# Mutating a minibinder against a Thermoplasma histidine phosphatase family protein

Target sequence: MRHAKTVMNIEGRWQGINDSDIPEESLRHFEERIRFLAGKNIKAIYSSCLVRSIKSATVAASILGIDHIETVRGFNERDLGLMEGKTNDEIREKFGITDIYIASRAIESIPMVEPWPKFVGRVMATLQAFSGRDGSLVITHGGVMRAIYNTLTGSNERRVIFDNGYILKLEFSGSWRISEIIGQ

Starting binder: SKKIKKKIDKLIKKLLAKLNKKKVKKILRKMRAGKVTLEEMLDYLKRRLKYVENVNKVAGPLTDADEDDDD

In silico complex, binder last:
Amino acid sequence: MRHAKTVMNIEGRWQGINDSDIPEESLRHFEERIRFLAGKNIKAIYSSCLVRSIKSATVAASILGIDHIETVRGFNERDLGLMEGKTNDEIREKFGITDIYIASRAIESIPMVEPWPKFVGRVMATLQAFSGRDGSLVITHGGVMRAIYNTLTGSNERRVIFDNGYILKLEFSGSWRISEIIGQ
Amino acid sequence: SKKIKKKIDKLIKKLLAKLNKKKVKKILRKMRAGKVTLEEMLDYLKRRLKYVENVNKVAGPLTDADEDDDD
């Protein structure tokens, strides 16, 4: 599940490992999404180590009556280096890059951007450790959900989007598969 | 610009206290290769320090095994 919408999400600014505040209205919308899960037998909540994800997971834990959140570094968003805090227009102007997308290889010319294959590698290795953790809710990021989607489908279909509060439902039976994408 | 260099040096010292030396050297090597400005370096190091501090708070200190080596 993608964390609640932040100030930088609202402003159309890239975050990566940088954080911004979650407005109260964004938290209320996120809470509504979590209440949909109340009857789904969620047993454990996991989060990336990023503040926006931990705050969202804390709200989810309160609503679902789960006492503990485990942080999982492997589910951190792609490090976006000097791209962080910028709009697409600012990135085009400063770096001369037109293919600005979370799964793009073109943005790797921007200093300190995590290479896409490395990011996918850590996300998928982390996911593999979850094959025996039925009833897990993972609060994470759009890039992580994109890495999982692209790897499991063999596709880079950009029309499939992962907005804030979206859920990627996964099932394991010898291998991972996507059973559902739950939007607004 | 001497003020910015002093701030950068202070942030590097703080990062060395929280990360292994190999990781800090890798960050600095990549930034020099990218030919970033001092202002860009200062901004990134501030954000990186904040990230490391937050991760240490919630997940415990990073170890050599937890850090990527991007050679």
């Amino acid at each position: 599940m993608r964390h609640a919408k932040t100030v930088m999400n609202i402003e159309g600014r890239w975050q990566g490992i940088n954080d911004s505040d979650i407005p109260e209205e964004s938290l209320r919308h996120f809470e509504e999404r979590i209440r949909f899960l109340a009857g789904k037998n969620i047993k454990a909540i996991y989060s990336s180590c990023l503040v926006r994800s931990i705050k969202s997971a804390t709200v989810a834990a309160s609503i679902l009556g789960i006492d503990h959140i485990e942080t999982v570094r492997g589910f951190n968003e792609r490090d976006l280096g000097l791209m962080e805090g910028k709009t697409n227009d600012e990135i085009r102007e400063k770096f001369g890059i037109t293919d600005i997308y979370i799964a793009s290889r073109a943005i790797e010319s921007i200093p300190m951007v995590e290479p896409w294959p490395k990011f996918v590698g850590r996300v998928m290795a982390t996911l593999q450790a979850f094959s025996g953790r039925d009833g897990s809710l993972v609060i994470t990021h759009g890039g992580v959900m994109r890495a999982i989607y692209n790897t499991l489908t063999g596709s880079n279909e950009r029309r499939v989007i992962f907005d804030n509060g979206y859920i990627l439902k996964l099932e394991f039976s010898g291998s991972w598969r996507i059973s559902e994408i739950i939007g607004q | 610009s001497k003020k910015i260099k002093k701030k950068i040096d202070k942030l590097i010292k703080k990062l060395l206290a929280k990360l292994n030396k190999k990781k800090v050297k890798k960050i600095l090597r990549k930034m020099r290769a990218g030919k970033v400005t001092l202002e860009e370096m200062l901004d990134y190091l501030k954000r990186r320090l904040k990230y490391v501090e937050n991760v240490n708070k919630v997940a415990g200190p990073l170890t050599d095994a937890d850090e990527d080596d991007d050679d």

All structures and outcomes here are inferred from computer predictions, not measured.

## Round 1: lysine 30 to glycine, valine 36 to alanine, tyrosine 44 to glycine

What happens when three binder side chains shrink?

Prediction: The modelled interaction gets weaker, and the starting binder remains the parent sequence. Lys30 in helix 2 originally touches target Met112, loop residue Val36 meets target Leu82 and Pro111, and Tyr44 in helix 3 covers target Gly81, Leu82 and Met112. The variant cannot be placed reliably, but uncovering this largely hydrophobic patch is a plausible cost.

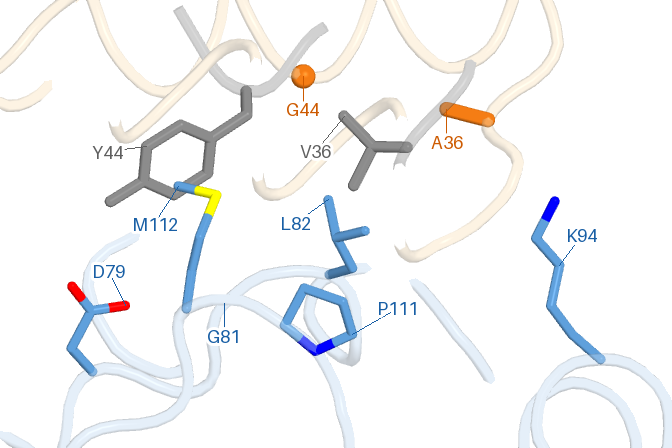
Tyrosine 44 to glycine and valine 36 to alanine, with old side chains gray, new ones orange and target residues, including Leu82, Pro111 and Met112, blue. Only one of the repeated predictions is pictured each time, with dashes for its possible hydrogen bonds; the text goes by what most predictions agree on, which may be fewer bonds.

## Round 2: tyrosine 44 to asparagine, alanine 59 to threonine

Do small polar residues suit these helix 3 positions?

Prediction: Predicted binding is reduced, and no dependable arrangement emerges. Ala59 only grazes target Cys49, Thr71 and Arg73. Asparagine probably cannot cover the surface under Tyr44's ring, though threonine may share the blame.

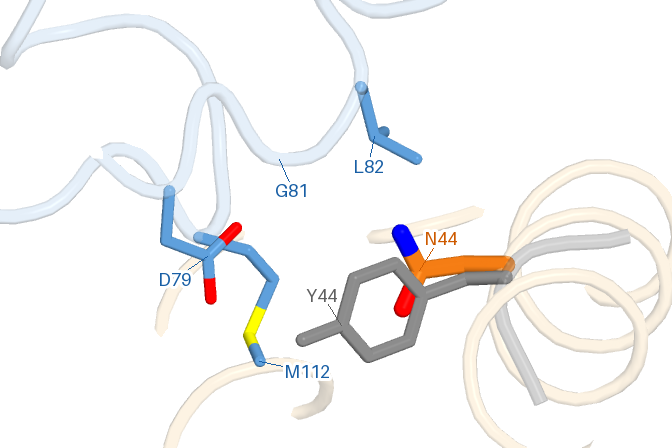
Tyrosine 44 to asparagine, with target Gly81, Leu82 and Met112.

## Round 3: valine 36 to arginine, aspartate 68 to proline

How do these loop mutations fare?

Prediction: They are predicted to impair binding severely, leaving the binder's placement uncertain. Proline removes a negative charge near target Glu114 but restricts the backbone. Long, charged arginine may fit poorly where valine rests on nonpolar target Leu82 and Pro111.

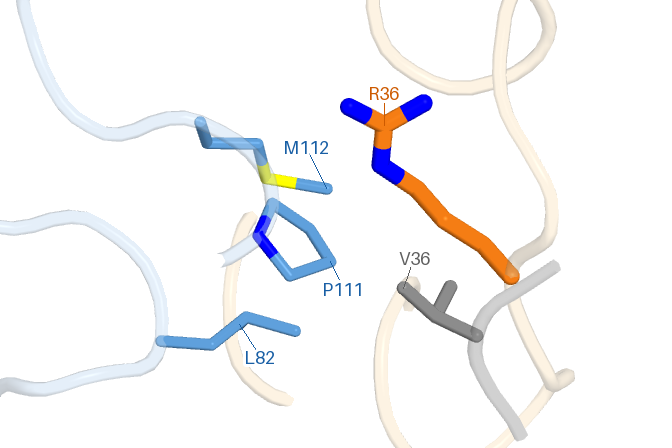
Valine 36 to arginine, with target Leu82, Pro111 and Met112.

## Round 4: lysine 30 to arginine, tyrosine 51 to tryptophan, leucine 62 to valine

Are chemically similar residues interchangeable here?

Prediction: The modelled interaction weakens. Tyr51 in helix 3 lies against target Ile17 and Leu50 and hydrogen-bonds to target Asn76. Tryptophan keeps only the first contact, suggesting that tyrosine's shape and hydroxyl matter. Arg30 still meets target Met112, while Val62 mostly withdraws from target Arg73, which gains a hydrogen bond to the backbone of binder Pro61.

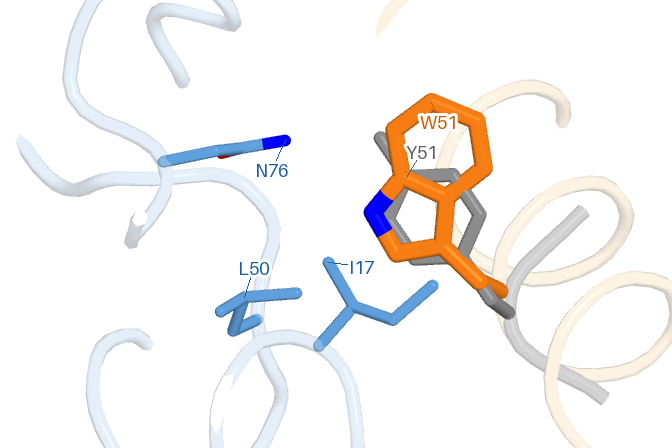
Tyrosine 51 to tryptophan, with target Ile17, Leu50 and Asn76.

## Round 5: isoleucine 27 to leucine, asparagine 54 to arginine

What follows from reshaping a helix 2 side chain and adding charge to helix 3?

Prediction: Predicted binding is essentially unchanged, so the parent sequence stays. Leu27 preserves contact with target Met112, and Arg54 keeps target Val51 while adding a salt bridge to target Asp19. Binder Arg48 loses contact with target Ile17, possibly offsetting that gain.

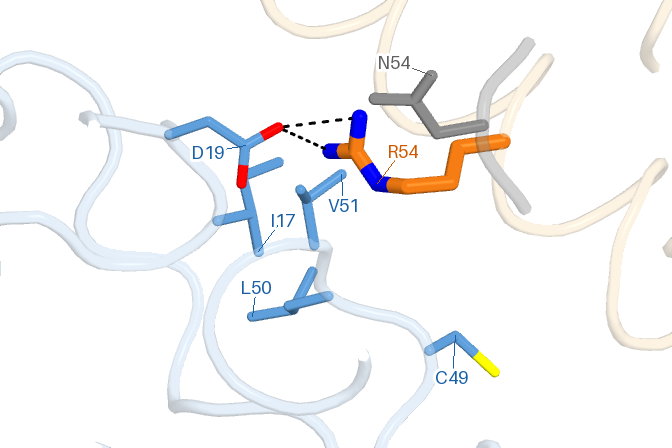
Asparagine 54 to arginine, with target Asp19 and Val51.

## Round 6: isoleucine 27 to valine, alanine 59 to aspartate, leucine 62 to isoleucine

What does a new acid do alongside two hydrophobic swaps?

Prediction: The modelled interaction stays about level, and nothing is carried forward. Unlike alanine, Asp59 fits closely against target Cys49, hydrogen-bonds to target Thr71, and forms a salt bridge and backbone hydrogen bond with target Arg73. However, Val27 and Ile62 only skim target Met112 and Arg73, respectively, so lost packing may cancel the polar gains.

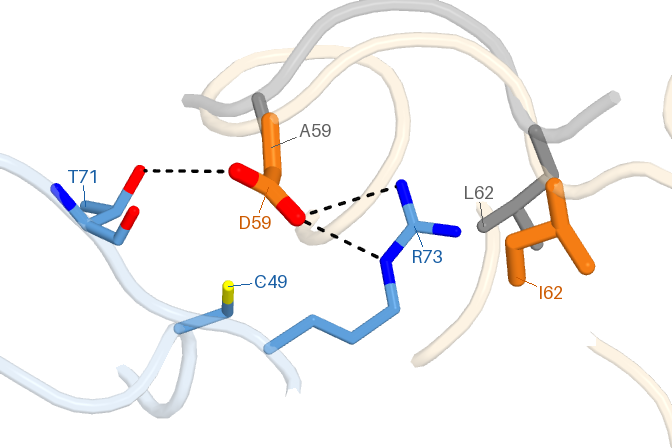
Alanine 59 to aspartate and leucine 62 to isoleucine, with target Cys49, Thr71 and Arg73.

## Round 7: lysine 18 to alanine, asparagine 54 to glutamine, alanine 59 to serine

How does the binder respond to three uncharged replacements?

Prediction: Predicted binding is improved, and this becomes the parent sequence. Gln54, one carbon longer than asparagine, retains target Val51 and hydrogen-bonds to the backbone of target Cys49. Ser59 adds backbone and side-chain hydrogen bonds to target Arg73. Position 18, in helix 1, has no lasting contact either way. The new bonds may help, but no mutation is isolated.

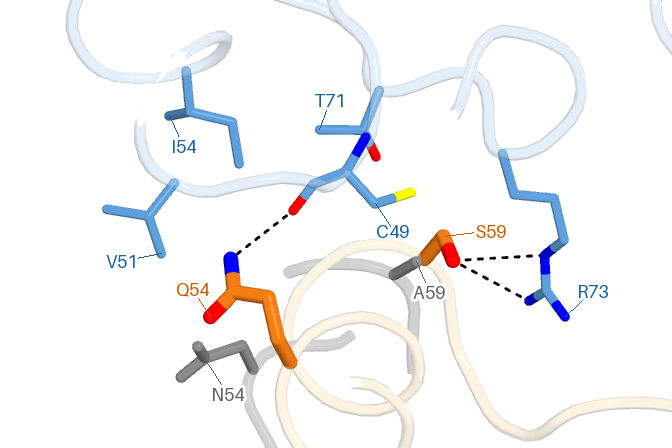
Alanine 59 to serine and asparagine 54 to glutamine, with target Cys49, Val51 and Arg73.

## Round 8: leucine 19 to glycine, arginine 32 to lysine

What comes of a loop glycine and a different base in helix 2?

Prediction: The modelled interaction gets stronger, and both mutations are kept. Neither position steadily touches the target, before or after. Elsewhere, binder Lys23 gains a salt bridge to target Asp79, binder Tyr44 settles against that aspartate, and target Met112 meets binder Ile27 instead of Met31. Glycine's flexibility might let helix 2 reposition.

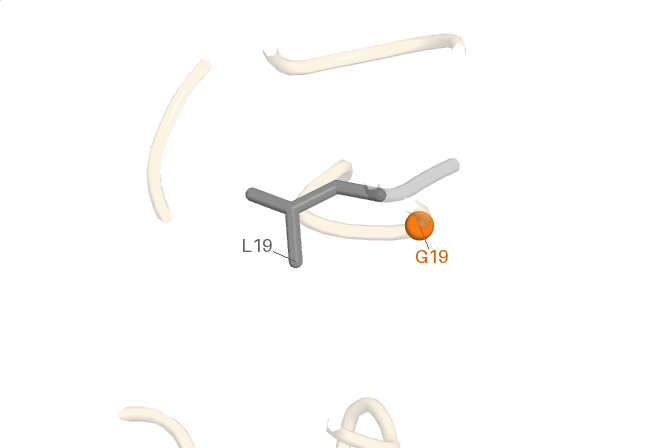
Leucine 19 to glycine, with no target residue near enough to draw.

## Round 9: glutamine 54 to lysine, serine 59 to phenylalanine

Does helix 3 favor a charge and a ring here?

Prediction: Predicted binding falls sharply, with no trustworthy placement. Phenylalanine lacks the hydroxyl that bonds to target Arg73 and may crowd the site, while lysine may forfeit glutamine's bond to target Cys49. The tolerance of Arg54 in round 5 casts more suspicion on the ring.

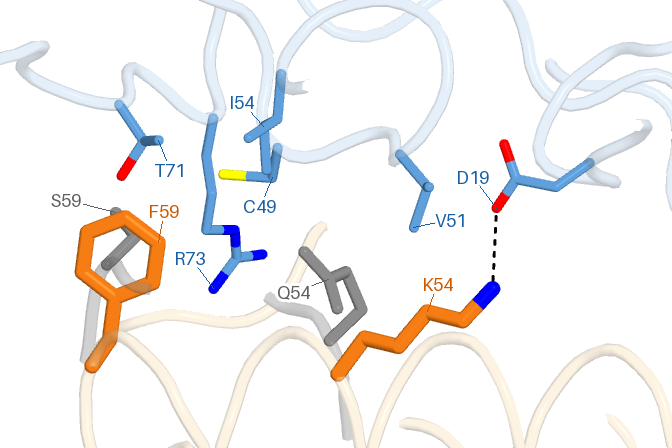
Serine 59 to phenylalanine and glutamine 54 to lysine, with target Cys49, Val51 and Arg73.

## Round 10: lysine 26 to tyrosine, tyrosine 44 to phenylalanine, aspartate 68 to threonine

What if one position loses a hydroxyl and two gain one?

Prediction: The modelled interaction becomes much weaker. Phe44 sits on target Gly81, Leu82 and Met112 but cannot make tyrosine's hydrogen bond to target Asp79, and binder Tyr51 loses packing against target Asn76. These losses may outweigh the new packing of Tyr26 on target Met112 and Thr68 on target Lys118.

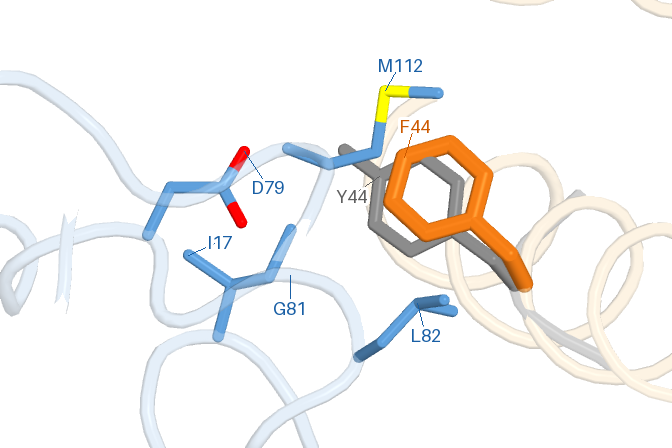
Tyrosine 44 to phenylalanine, with target Asp79, Gly81, Leu82 and Met112.

## Round 11: isoleucine 27 to methionine, glutamine 54 to valine, aspartate 66 to tryptophan

How do three hydrophobic replacements fare?

Prediction: They are predicted to diminish binding. Met27 keeps target Met112 and Val54 keeps target Val51, but valine's side chain cannot hydrogen-bond to target Cys49. In the tail, Trp66 trades a salt bridge with target Arg73 for contact with target Gly74 and Arg122, and binder Ser59 loses its backbone bond to that arginine. The added packing apparently does not compensate.

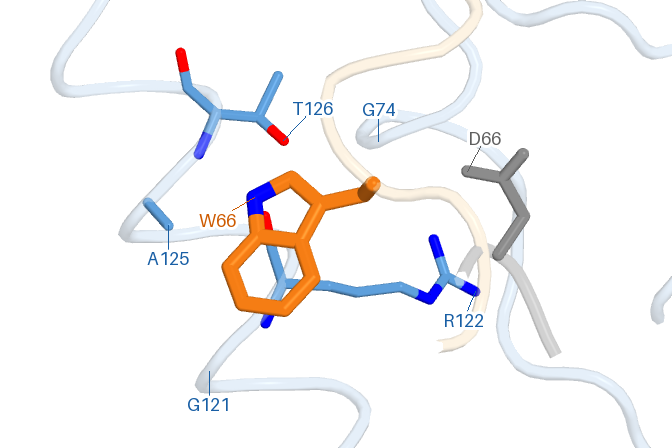
Aspartate 66 to tryptophan near target Gly74 and Arg122, with the old binder overlaid on the new pose.

## Round 12: aspartate 9 to lysine, serine 59 to alanine

What happens when a helix 1 charge flips and alanine returns?

Prediction: Predicted binding holds about steady, and the parent sequence is retained. Position 9 has no stable target contact in either form. Ala59 loses the side-chain hydrogen bond to target Arg73 but keeps the backbone one, suggesting that serine's hydroxyl contributes little.

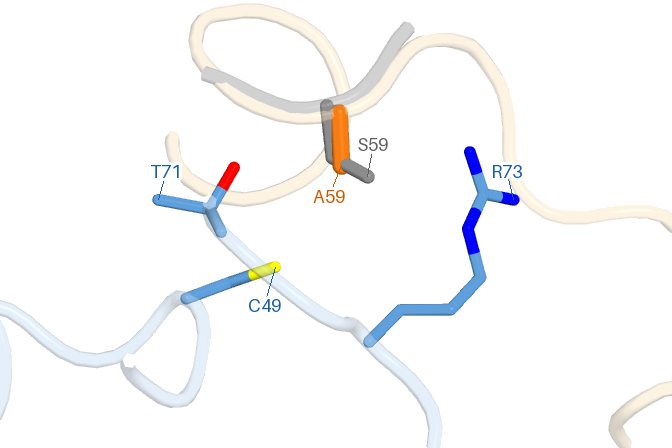
Serine 59 to alanine, with target Cys49, Thr71 and Arg73.

## Round 13: isoleucine 27 to phenylalanine, glutamate 40 to tryptophan

Do extra aromatic rings suit helices 2 and 3?

Prediction: The pair is predicted to impair binding. Phe27 still touches target Met112. Trp40 keeps target Leu82 and spreads over target Lys86, Lys94 and Phe95, but gives up glutamate's salt bridge to that Lys94. Binder Tyr44 also loses its hydrogen bond to target Asp79. Broader contact seems a poor substitute for these polar pairings.

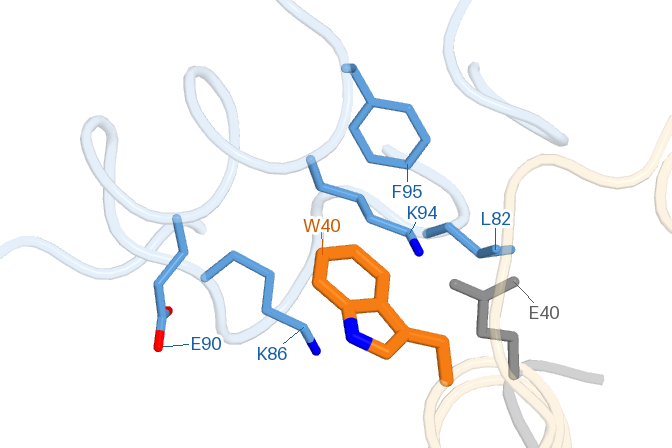
Glutamate 40 to tryptophan, with target Leu82, Lys86, Lys94 and Phe95.

## Round 14: methionine 31 to tyrosine, aspartate 66 to serine

What do hydroxyl-bearing residues do in helix 2 and the tail?

Prediction: They are predicted to boost binding, and both enter the parent sequence. Position 31 makes no persistent contact before or after, and Ser66 surrenders the salt bridge to target Arg73. Binder Lys26 replaces Lys30 against target Met112. These contacts do not explain the improvement.

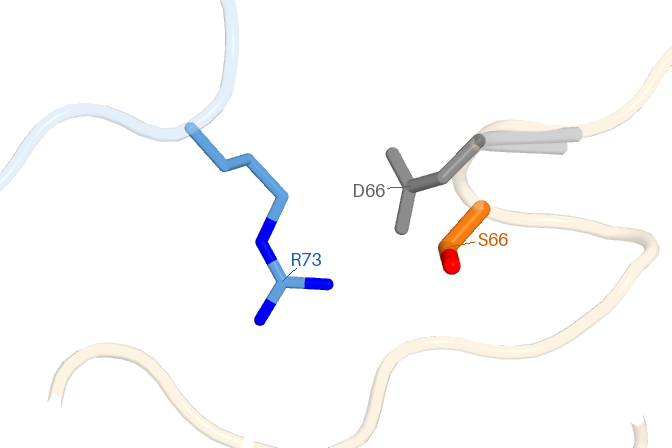
Aspartate 66 to serine, with target Arg73.

## Round 15: tyrosine 44 to serine, glutamine 54 to phenylalanine

What if helix 3 loses one ring and gains another?

Prediction: Predicted binding is greatly reduced, and the variant has no reliable position. Serine is probably too short to replace tyrosine against target Asp79, Leu82 and Met112, while phenylalanine cannot reproduce glutamine's hydrogen bond to target Cys49.

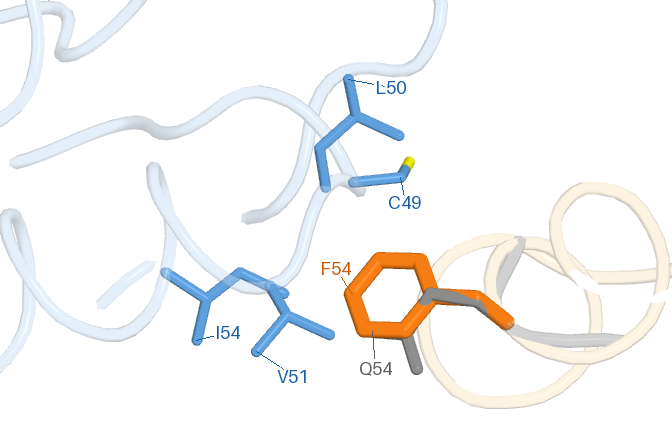
Glutamine 54 to phenylalanine near target Cys49 and Val51, with the variant overlaid on the earlier design's pose.

## Round 16: arginine 47 to valine, tyrosine 51 to glycine

How does the middle of helix 3 respond to smaller residues?

Prediction: The modelled interaction gets far weaker, and the binder shifts. Val47 still contacts target Asn18 and Glu84, but loses arginine's salt bridge to the latter and its hydrogen bond to the backbone of target Gly81. Gly51 abandons tyrosine's contacts with target Ile17, Leu50 and Asn76. Either original side chain, or both, may anchor the helix.

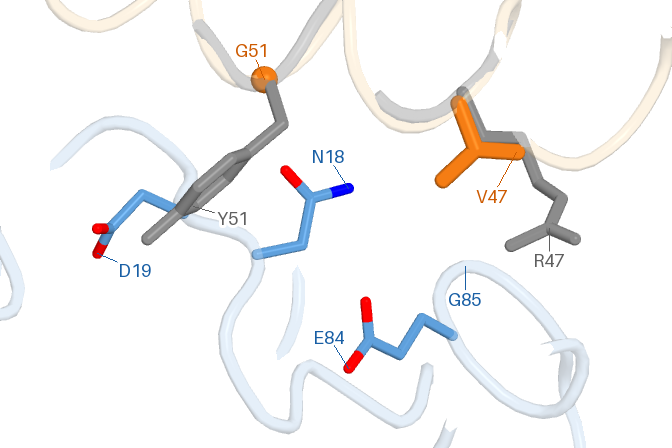
Arginine 47 to valine and tyrosine 51 to glycine near target Asn18 and Glu84, with the old binder overlaid on the new pose.

## Round 17: lysine 23 to arginine, aspartate 68 to glutamate

Does side-chain shape matter when charge is preserved?

Prediction: Predicted binding is improved, and both mutations are kept. Arg23 in helix 2 maintains the salt bridge to target Asp79 and adds a hydrogen bond to the backbone of target Met112. Binder Tyr44 and Tyr51 regain packing on target Asp79 and Asn76, respectively. Position 68 has no steady contact either way, so arginine's branched tip, able to serve two partners, is the likelier contributor.

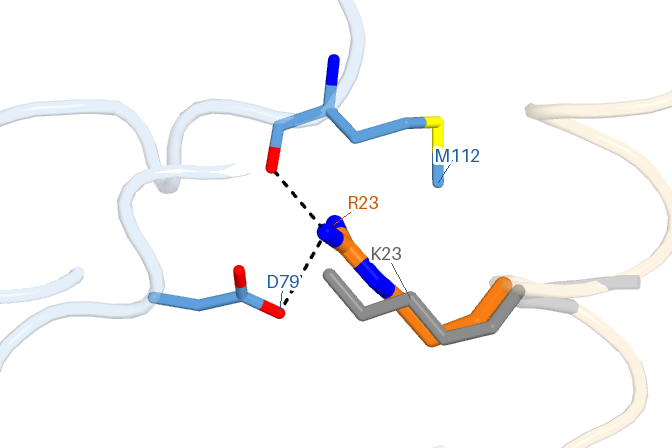
Lysine 23 to arginine, with target Asp79 and Met112.

## What the target wants from a binder

Round 17 gives the best design, with predicted binding far stronger than at the start. It combines the mutations of rounds 7, 8, 14 and 17.

Final binder: SKKIKKKIDKLIKKLLAAGNKKRVKKILRKYKAGKVTLEEMLDYLKRRLKYVEQVNKVSGPLTDASEEDDD

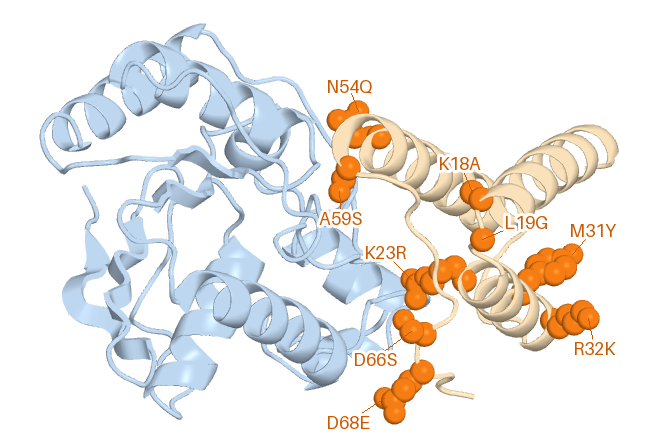
The final complex, with the target pale blue, the binder pale orange and side chains that differ from the start as orange spheres.

The predictions favor a helix 3 that combines packing with polar pairing. Tyrosines suit positions 44 and 51: their rings cover target Met112 and Ile17, respectively, while their hydroxyls reach target Asp79 and Asn76. Glu40 and Arg47 complement the charges of target Lys94 and Glu84, and Gln54 offers an amide to the backbone of target Cys49.

Around this core, the models favor Arg23 beside target Asp79, compact nonpolar Val36 against target Leu82 and Pro111, and hydrophobic Ile27 on target Met112. Binder Val55 and Val58 cover target Cys49, while the backbone of binder Gly60 and Pro61 holds target Arg73. Alanine or serine suffices at position 59.

The predictions disfavor variants that replace either key tyrosine, remove the charges at 40 or 47, make 54 hydrophobic, or put bulky residues at 36 or 59. Because these mutations come in groups, each preference remains an inference, and extra contact alone does not ensure stronger predicted binding.